Editing an antibody Fv against an acyl carrier protein

The target is an acyl carrier protein from Actinomycetes.

Target sequence: MAHTQEEIIAELGQIVEEVTGIEPSEVTVDKSFVDDLDIDSLSMVEIAVQTEDKYGVKVPDEDLAGLRTVGDIVAYIQKLEAEGAEAKNAE

Starting heavy and light chains, each numbered sequentially: VH: QVHLQQSGAELLRPGTSVKMSCKASGYTFRYYLLGWTKQRPGHGLEWIGDILTLFGIINYNEKFKGKATLTADKSSSTAYMQFSSLTSEDSAIYYCARWINPSLDDDPRTYWGQGTSVTVSS VL: DIILTQDELSNPVTSGESVSISCRSSKSLVRRKRKSYFNWFLQRPGQSPQLLIYLVSNRASGVSDRFSGSGSGTDFTLEISRVKAEDVGVYYCQQYTNNIFTFGGGTKLEIK

Predicted structure:
């Protein structure tokens, strides 16, 4: 079952809070992790790892470099969930 | 095992540039900050900057912005640091290091290269 | 920004004694729900630095239990019990905040 944008933002907000202490209410679709939320490089790696674990996904390096904002991550996760649903239906 | 192999000693004239290398092995290069430090004879350690290729992020100590240029080649797991407009104050040993990331390993460690000695002749 | 200040040891240390090395930060290093990114290194003569303590109080693998770290906020301490000849060198504290690493000026340990 695919997650809604709102559900993914809420879950990302919890991960970001656990890693950095930033309040979930600051984690909105328009925010850049680096430029707007000022998340440091080590924390970015941890957030990426926890997000991959949460959704059971592996983000290729070429895609990861382009995921700068909360909205980018949300769209990417929803895309992967849609692709996974198509693969299951093909079995 | 994790190993950082630095390029050899350099003897250079003032006003020239130098590019030194740090070849990494034994770990997933893109997941860790690879940093550079300066140590002048009789002085302490000074952080220059680092690179995280996973996100294409480069961080500099403000003191070294415009002086140091950090790059990396993911295919060879090699980091580079270029210094421009050399002066005698640039004479030092330069270390590369893989900084800890506690979120990746249960037993975090820092690994250091052997150092590259740079001497700027007067 | 953040400056780390390390005190000098007032006298050479007698082998077998304990010593405390302090490091003070110009700004609080408290992190929400996480230990500070605060580390201790030893640089023995002629060698690259070696990690001793990470995240304030965790010993790195292979480091003797004679070394312990403590502190919070702005004040941090490295304790060395039963000092040995192999402990001679310069001890550096290090912090990481907002993508900036800072080293302390170093504390030289000598044995008489």
């Amino acid at each position: 079952m695919a997650h809604t944008q709102e559900e993914i933002i809420a879950e990302l907000g919890q991960i970001v809070e656990e890693v950095t202490g930033i309040e979930p209410s600051e984690v909105t679709v328009d925010k850049s992790f680096v430029d707007d939320l000022d998340i440091d490089s080590l924390s970015m790696v941890e957030i990426a790892v926890q997000t991959e674990d949460k959704y059971g996904v592996k983000v290729p390096d070429e895609d990861l470099a382009g995921l700068r904002t909360v909205g980018d991550i949300v769209a990417y996760i929803q895309k992967l969930e849609a692709e996974g649903a198509e693969a299951k239906n093909a079995e | 095992q994790v190993h950082l192999q630095q390029s050899g000693a350099e003897l250079l004239r003032p006003g020239t540039s130098v590019k030194m290398s740090c070849k990494a092995s034994g770990y997933t290069f893109r997941y860790y900050l690879l940093g550079w430090t300066k140590q002048r004879p009789g002085h302490g350690l000074e952080w220059i900057g680092d690179i995280l290729t996973l996100f294409g992020i480069i961080n500099y100590n403000e003191k070294f912005k415009g002086k140091a240029t950090l790059t990396a080649d993911k295919s060879s797991s090699t980091a580079y640091m270029q210094f421009s407009s050399l002066t005698s104050e640039d004479s030092a040993i330069y270390y590369c290091a893989r900084w800890i990331n506690p979120s990746l390993d249960d037993d975090p460690r820092t690994y250091w290269g052997q150092g590259t000695s740079v001497t700027v002749s007067s | 920004d953040i400056i780390l200040t390390q005190d000098e040891l007032s006298n050479p240390v007698t082998s077998g004694e304990s010593v405390s090395i302090s490091c003070r930060s110009s700004k609080s290093l408290v992190r929400r729900k996480r230990k500070s990114y605060f580390n201790w290194f030893l640089q023995r003569p002629g060698q690259s630095p070696q990690l001793l303590i990470y995240l304030v109080s965790n010993r790195a693998s292979g480091v003797s239990d004679r070394f312990s770290g403590s502190g919070s906020g702005t004040d941090f301490t490295l304790e060395i019990s039963r000092v040995k000849a192999e402990d001679v060198g310069v001890y550096y504290c290090q912090q990481y905040t907002n993508n900036i690493f800072t080293f302390g000026g170093g504390t030289k340990l000598e044995i008489k």

All structures and outcomes here come from computation, not from experiment.

Step 1. Heavy Leu33Asn + heavy Ile57Arg + light Tyr96Trp is predicted to make the Fv bind worse than the starting design, the initial baseline. Heavy Asn33 only grazes target Ser41 and Leu42, where leucine sat snugly. Light Trp96 still covers these residues but loses tyrosine's hydrogen bonds to their backbone. Heavy Arg57 reaches target Val34, apparently too little compensation, and the edits are dropped.

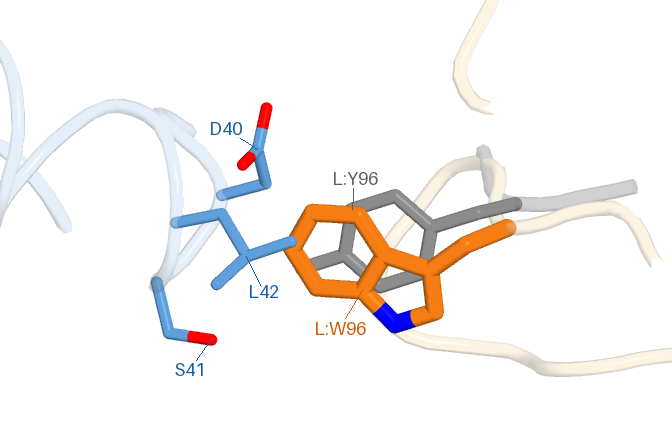
Light Tyr96Trp beside target Asp40, Ser41 and Leu42, with the old side chain gray, the new one orange and the target's residues blue. In every panel, a dashed line is a polar contact in that particular model; the text goes by what most predictions agree on, which may be fewer bonds.

Step 2. In the heavy Ile57Met + heavy Leu104Met + light Tyr96Lys variant, predicted recognition of the target is poorer than in the baseline. Heavy Met57 meets target Ser41, and heavy Met104 keeps leucine's contacts. Light Lys96 forms a salt bridge with target Asp40 but gives up the ring's packing and backbone hydrogen bonds, possibly a poor exchange.

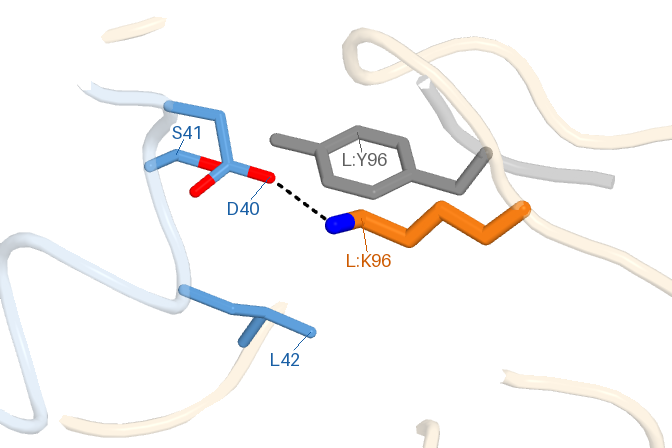
Light Tyr96Lys with target Asp40, Ser41 and Leu42.

Step 3. The predicted effect of heavy Asn101Phe on binding is negative. In CDR-H3, asparagine rests against target Leu42, while phenylalanine also reaches target Val45 and Glu46. The added contacts do not explain the decline.

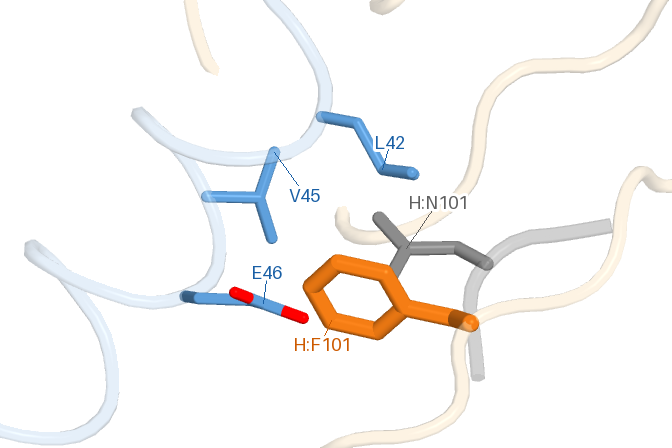
Heavy Asn101Phe with target Leu42, Val45 and Glu46.

Step 4. Heavy Thr110Ser + light Tyr37Arg + light Tyr96Phe leaves predicted binding about the same. Light Arg37 keeps tyrosine's contact with target Leu42, adding a salt bridge to target Asp40 and a hydrogen bond to target Ser43. Light Phe96 retains its packing but, lacking a hydroxyl, loses the backbone hydrogen bonds. Gain and loss may cancel, since heavy position 110 makes no lasting contact. The baseline stands.

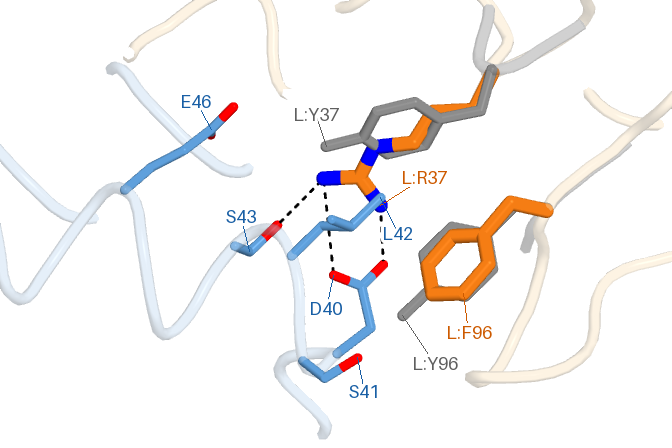
Light Tyr96Phe and light Tyr37Arg with target Asp40, Ser41, Leu42, Ser43 and Glu46.

Step 5. In the heavy Arg30Lys variant, predicted recognition is about equal to that of the baseline. Lysine preserves the salt bridge from CDR-H1 to target Asp61 and avoids arginine's close approach to the like-charged target Lys58. Either positive side chain seems to serve, and arginine stays.

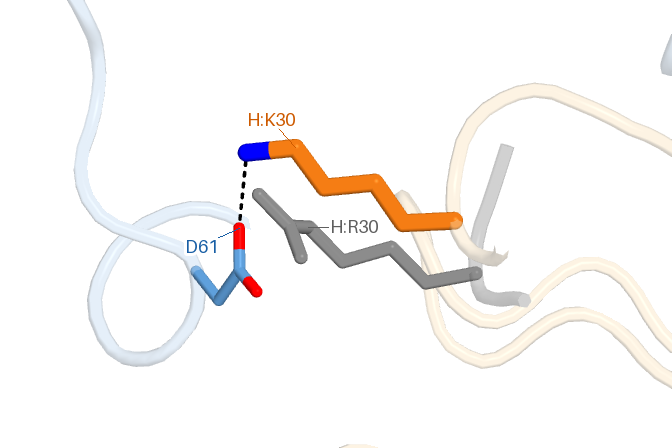
Heavy Arg30Lys with target Asp61.

Step 6. The predicted effect of heavy Leu54Ala on binding is positive. This CDR-H2 position gives up packing against target Leu64 and gains a hydrogen bond between its backbone and that of target Ala65. Heavy Tyr31 loses its hydrogen bond to target Lys58 but settles against target Val45 and Ala48, suggesting that the smaller side chain makes room for the ring. This design becomes the baseline.

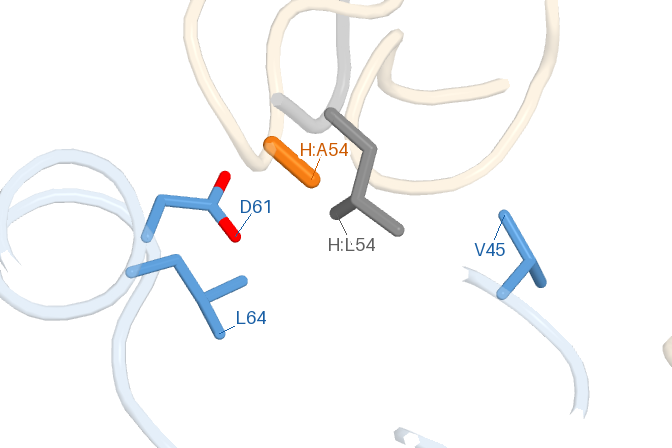
Heavy Leu54Ala with target Val45, Asp61 and Leu64.

Step 7. Heavy Asn101Phe, made on the new baseline, is predicted to make the Fv bind far worse. The ring meets target Val45 instead of Leu42, and heavy Ser103 loses contact with target Glu46. With step 3, this suggests that the site suits a compact, polar residue better than a bulky ring.

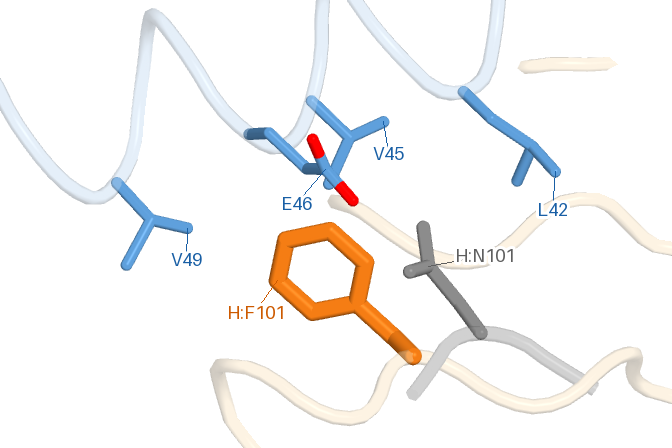
Heavy Asn101Phe with target Leu42, Val45, Glu46 and Val49.

Step 8. In the heavy Phe55Thr + heavy Ser103Asn + light Arg32Lys variant, predicted recognition is poorer than in the baseline. Heavy Thr55 touches target Leu64 rather than Met44, and heavy Tyr31 loses much of its packing. Light Lys32 forfeits arginine's bonds to target Glu17. Heavy Asn103 adds a hydrogen bond to target Glu46, but the losses appear to outweigh it.

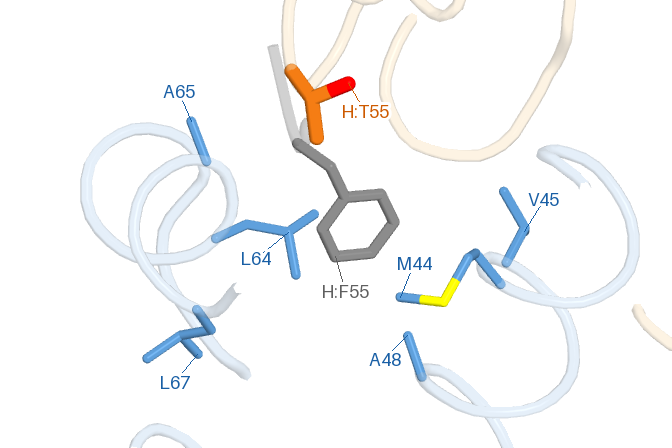
Heavy Phe55Thr with target Met44, Val45, Ala48, Leu64, Ala65 and Leu67.

Step 9. The predicted effect of heavy Leu33Pro + light Tyr96Leu + light Asn98Phe on binding is strongly negative. Heavy Pro33 and light Leu96 keep only target Leu42 as a partner, and light Phe98 merely brushes target Asp38. The Fv shifts on the target, perhaps because its hold around target Asp40 and Ser41 has loosened.

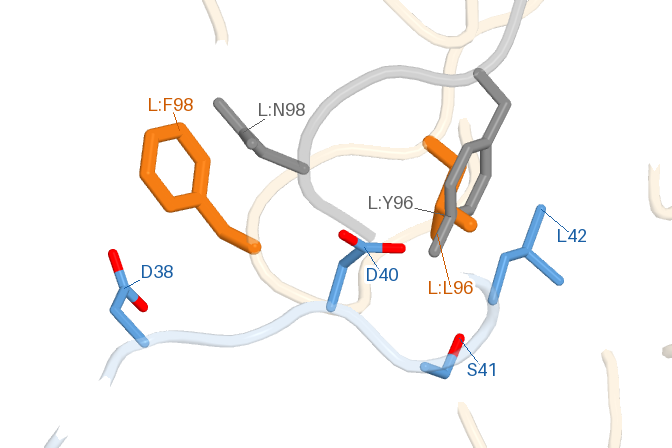
Light Tyr96Leu and light Asn98Phe with target Asp38, Asp40, Ser41 and Leu42.

Step 10. Light Arg32Lys + light Arg34Gly + light Tyr37Arg, all in CDR-L1, is predicted to make the Fv bind better. Light Arg37 again bonds to target Asp40 and Ser43, this time with light Tyr96 intact. Light Lys32 loses the bonds to target Glu17, and light Gly34 the salt bridge to target Glu46, but light Lys33 now lies along target Glu18, Val19 and Thr20. Glycine's flexibility may let the loop settle, though no edit can be credited alone. All three pass into the baseline.

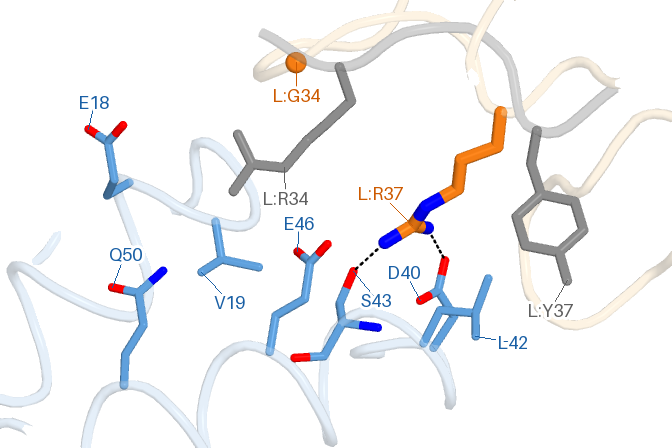
Light Tyr37Arg and light Arg34Gly with target Glu18, Val19, Asp40, Leu42, Ser43, Glu46 and Gln50.

Step 11. In the heavy Tyr31Val + heavy Ala54Trp + light Tyr96Arg variant, predicted recognition is far poorer than in the baseline. Heavy Tyr31 had covered target Val45, Ala48, Val49, Glu52 and Leu64, hydrogen bonding to Glu52, and valine hardly reaches this patch. Heavy Trp54 takes it over without the hydrogen bond, while light Arg96 keeps only target Leu42. The substitute ring seemingly cannot offset the loss of both tyrosines.

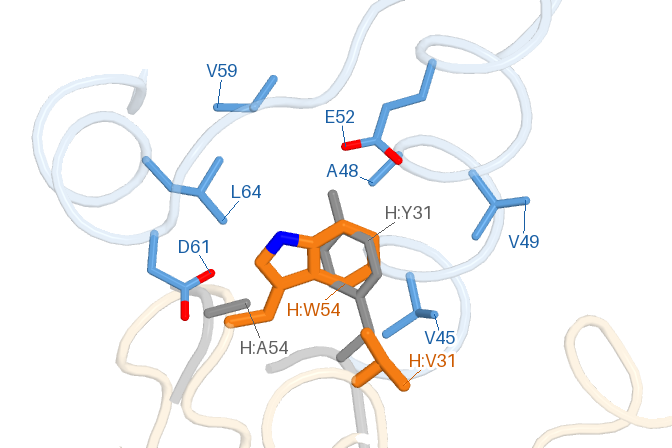
Heavy Ala54Trp and heavy Tyr31Val with target Val45, Ala48, Val49, Glu52, Val59, Asp61 and Leu64.

Step 12. The predicted effect of heavy Ala54Leu + heavy Leu104Ile + light Asn98Gly on binding is negative. The restored leucine occupies target Val45 and Leu64, and heavy Tyr31 loses both, along with target Ala48. This fits the competition for space inferred in step 6. Heavy Ile104 also moves from target Val45 to Val49, and light Gly98 loses a faint contact with target Asp40.

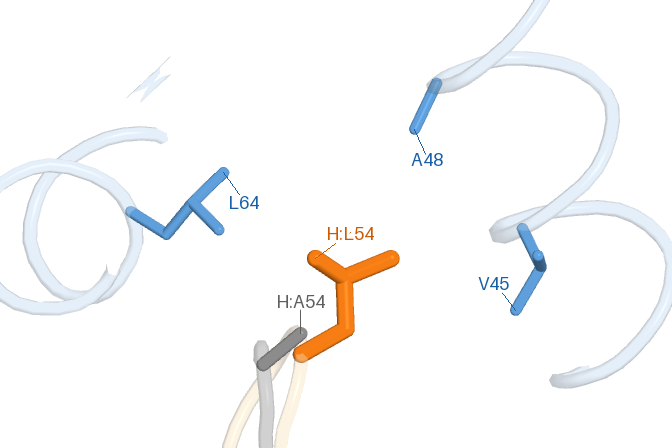
Heavy Ala54Leu with target Val45, Ala48 and Leu64.

Step 13. Light Lys33Asn is predicted to make the Fv bind worse. Lysine stretches along target Glu18 to Gly21 and forms a salt bridge with target Glu17. The shorter, neutral asparagine holds only target Val19, despite a hydrogen bond to its backbone. Length and positive charge probably both matter on this acidic surface.

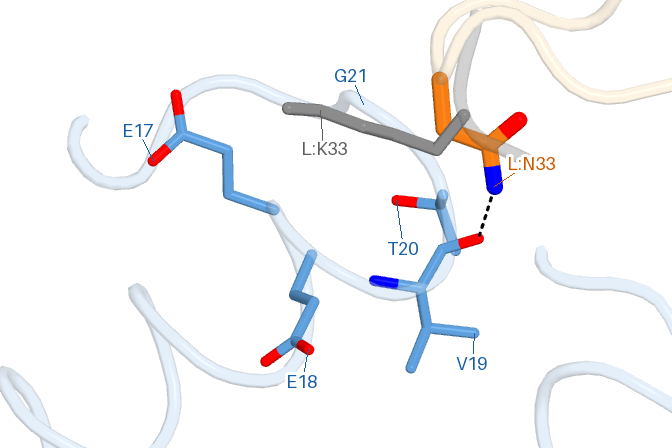
Light Lys33Asn with target Glu17, Glu18, Val19, Thr20 and Gly21.

Step 14. In the heavy Leu33Pro + light Lys33Asn + light Tyr96Phe variant, predicted recognition is far poorer than in the baseline. Light Asn33 bonds to the target backbone at Val19 and Thr20 but again lacks the salt bridge. Heavy Pro33 and light Phe96 both lose their hold on target Ser41, which plausibly deepens the decline seen in step 13.

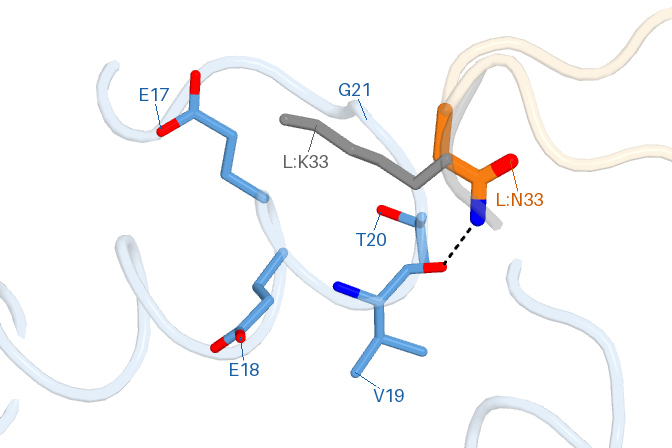
Light Lys33Asn with target Glu17, Glu18, Val19, Thr20 and Gly21.

Step 15. The predicted effect of heavy Leu52Gly + heavy Phe55Tyr + light Tyr96Leu on binding is strongly negative. Glycine removes the side chain that rested on target Ser41 and Val45, and light Leu96 cannot make tyrosine's hydrogen bonds. Heavy Tyr55 leaves target Met44 for Ala48 and Leu64, which heavy Tyr31 loses, so these rings may compete.

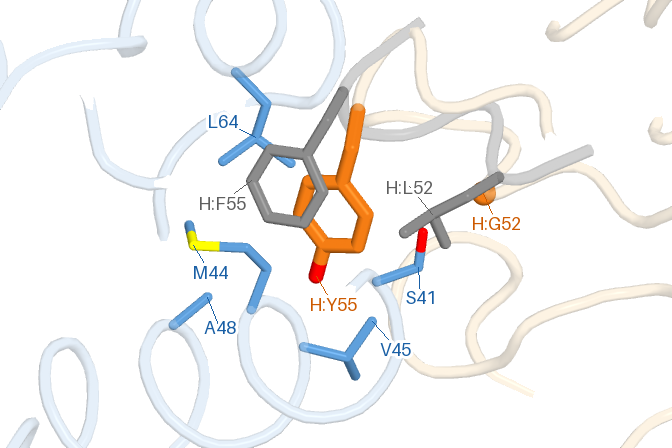
Heavy Phe55Tyr and heavy Leu52Gly with target Ser41, Met44, Val45, Ala48 and Leu64.

Step 16. Heavy Leu33Ala + heavy Phe55Tyr + light Tyr96Glu is predicted to make the Fv bind far worse. Heavy Ala33 falls short of target Ser41 and Leu42, and heavy Tyr55 again abandons target Met44. Light Glu96 replaces the ring and its hydrogen bonds with a negative charge beside target Asp40, where repulsion is likely.

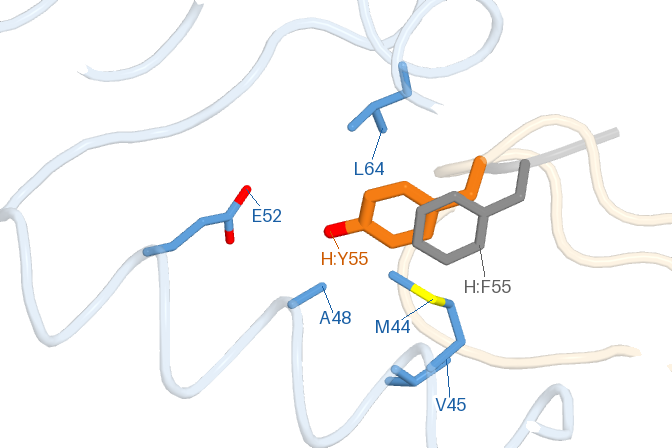
Heavy Phe55Tyr with target Met44, Val45, Ala48, Glu52 and Leu64.

Step 17. In the heavy Tyr31Trp + heavy Ile100Tyr + heavy Ser103His variant, predicted recognition is poorer than in the baseline. Heavy Trp31 keeps target Val45, Ala48 and Leu64 but loses Val49 and the hydrogen bond to Glu52, which heavy Arg30 also releases. These losses may outweigh the reach of heavy His103 to target Gln50. Heavy position 100 only skims target Leu42, before and after.

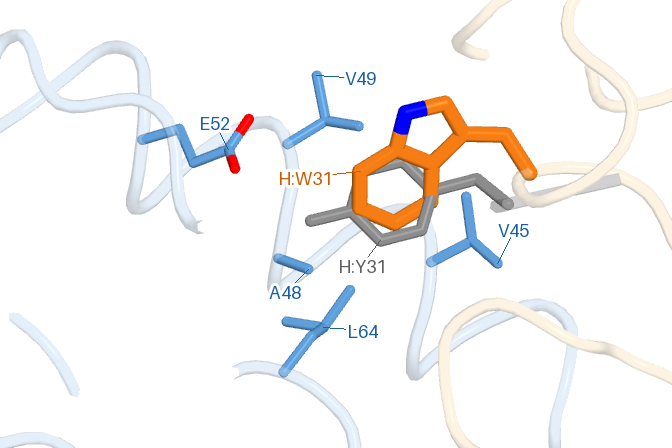
Heavy Tyr31Trp with target Val45, Ala48, Val49, Glu52 and Leu64.

Step 18. The predicted effect of heavy Arg30Glu on binding is negative. Arginine forms salt bridges with target Glu52 and Asp61 and a hydrogen bond to the backbone of target Val59. Glutamate loses these and sets a like charge beside Asp61, while heavy Tyr31 loses packing. Since lysine is tolerated in step 5, charge is the likely cause.

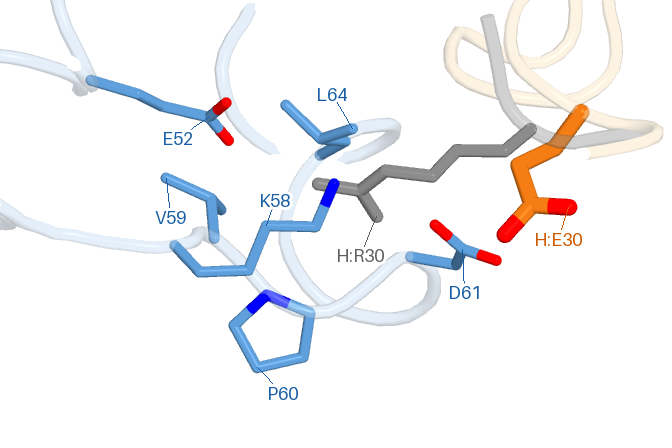
Heavy Arg30Glu with target Glu52, Lys58, Val59, Pro60, Asp61 and Leu64.

The best design is that of step 10, carrying heavy Leu54Ala + light Arg32Lys + light Arg34Gly + light Tyr37Arg. It is predicted to bind far better than the starting design, and its interface is modelled with confidence.

Final sequences: VH: QVHLQQSGAELLRPGTSVKMSCKASGYTFRYYLLGWTKQRPGHGLEWIGDILTAFGIINYNEKFKGKATLTADKSSSTAYMQFSSLTSEDSAIYYCARWINPSLDDDPRTYWGQGTSVTVSS VL: DIILTQDELSNPVTSGESVSISCRSSKSLVRKKGKSRFNWFLQRPGQSPQLLIYLVSNRASGVSDRFSGSGSGTDFTLEISRVKAEDVGVYYCQQYTNNIFTFGGGTKLEIK

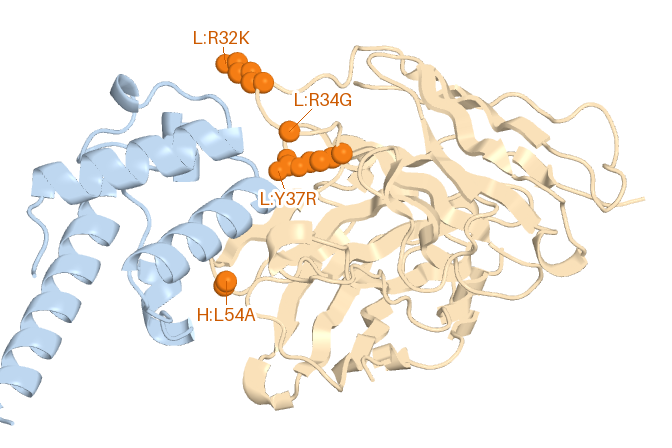
The whole final complex, with the target pale blue, the binder pale orange and the side chains that differ from the start as orange spheres.

Around target Asp40, Ser41 and Leu42, the predictions favor close packing combined with hydrogen bonds. Light Tyr96 supplies both, supported by leucines at heavy 33 and 52, asparagines at heavy 59, heavy 101 and light 99, and light Arg37. No variant replacing light Tyr96 improves predicted binding, although each carries other edits too.

On the largely hydrophobic patch of target Val45, Ala48, Val49 and Leu64, the predictions favor tyrosine at heavy 31, with a small residue at heavy 54 and phenylalanine at heavy 55 against target Met44. The acidic margins call for long, positive side chains: heavy 30 toward target Glu52 and Asp61, and light 33 toward target Glu17.

The predictions argue against negative charge beside target Asp40 or Asp61, bulk that crowds heavy Tyr31, phenylalanine at heavy 101, and shortening the residues that cover target Ser41 and Leu42.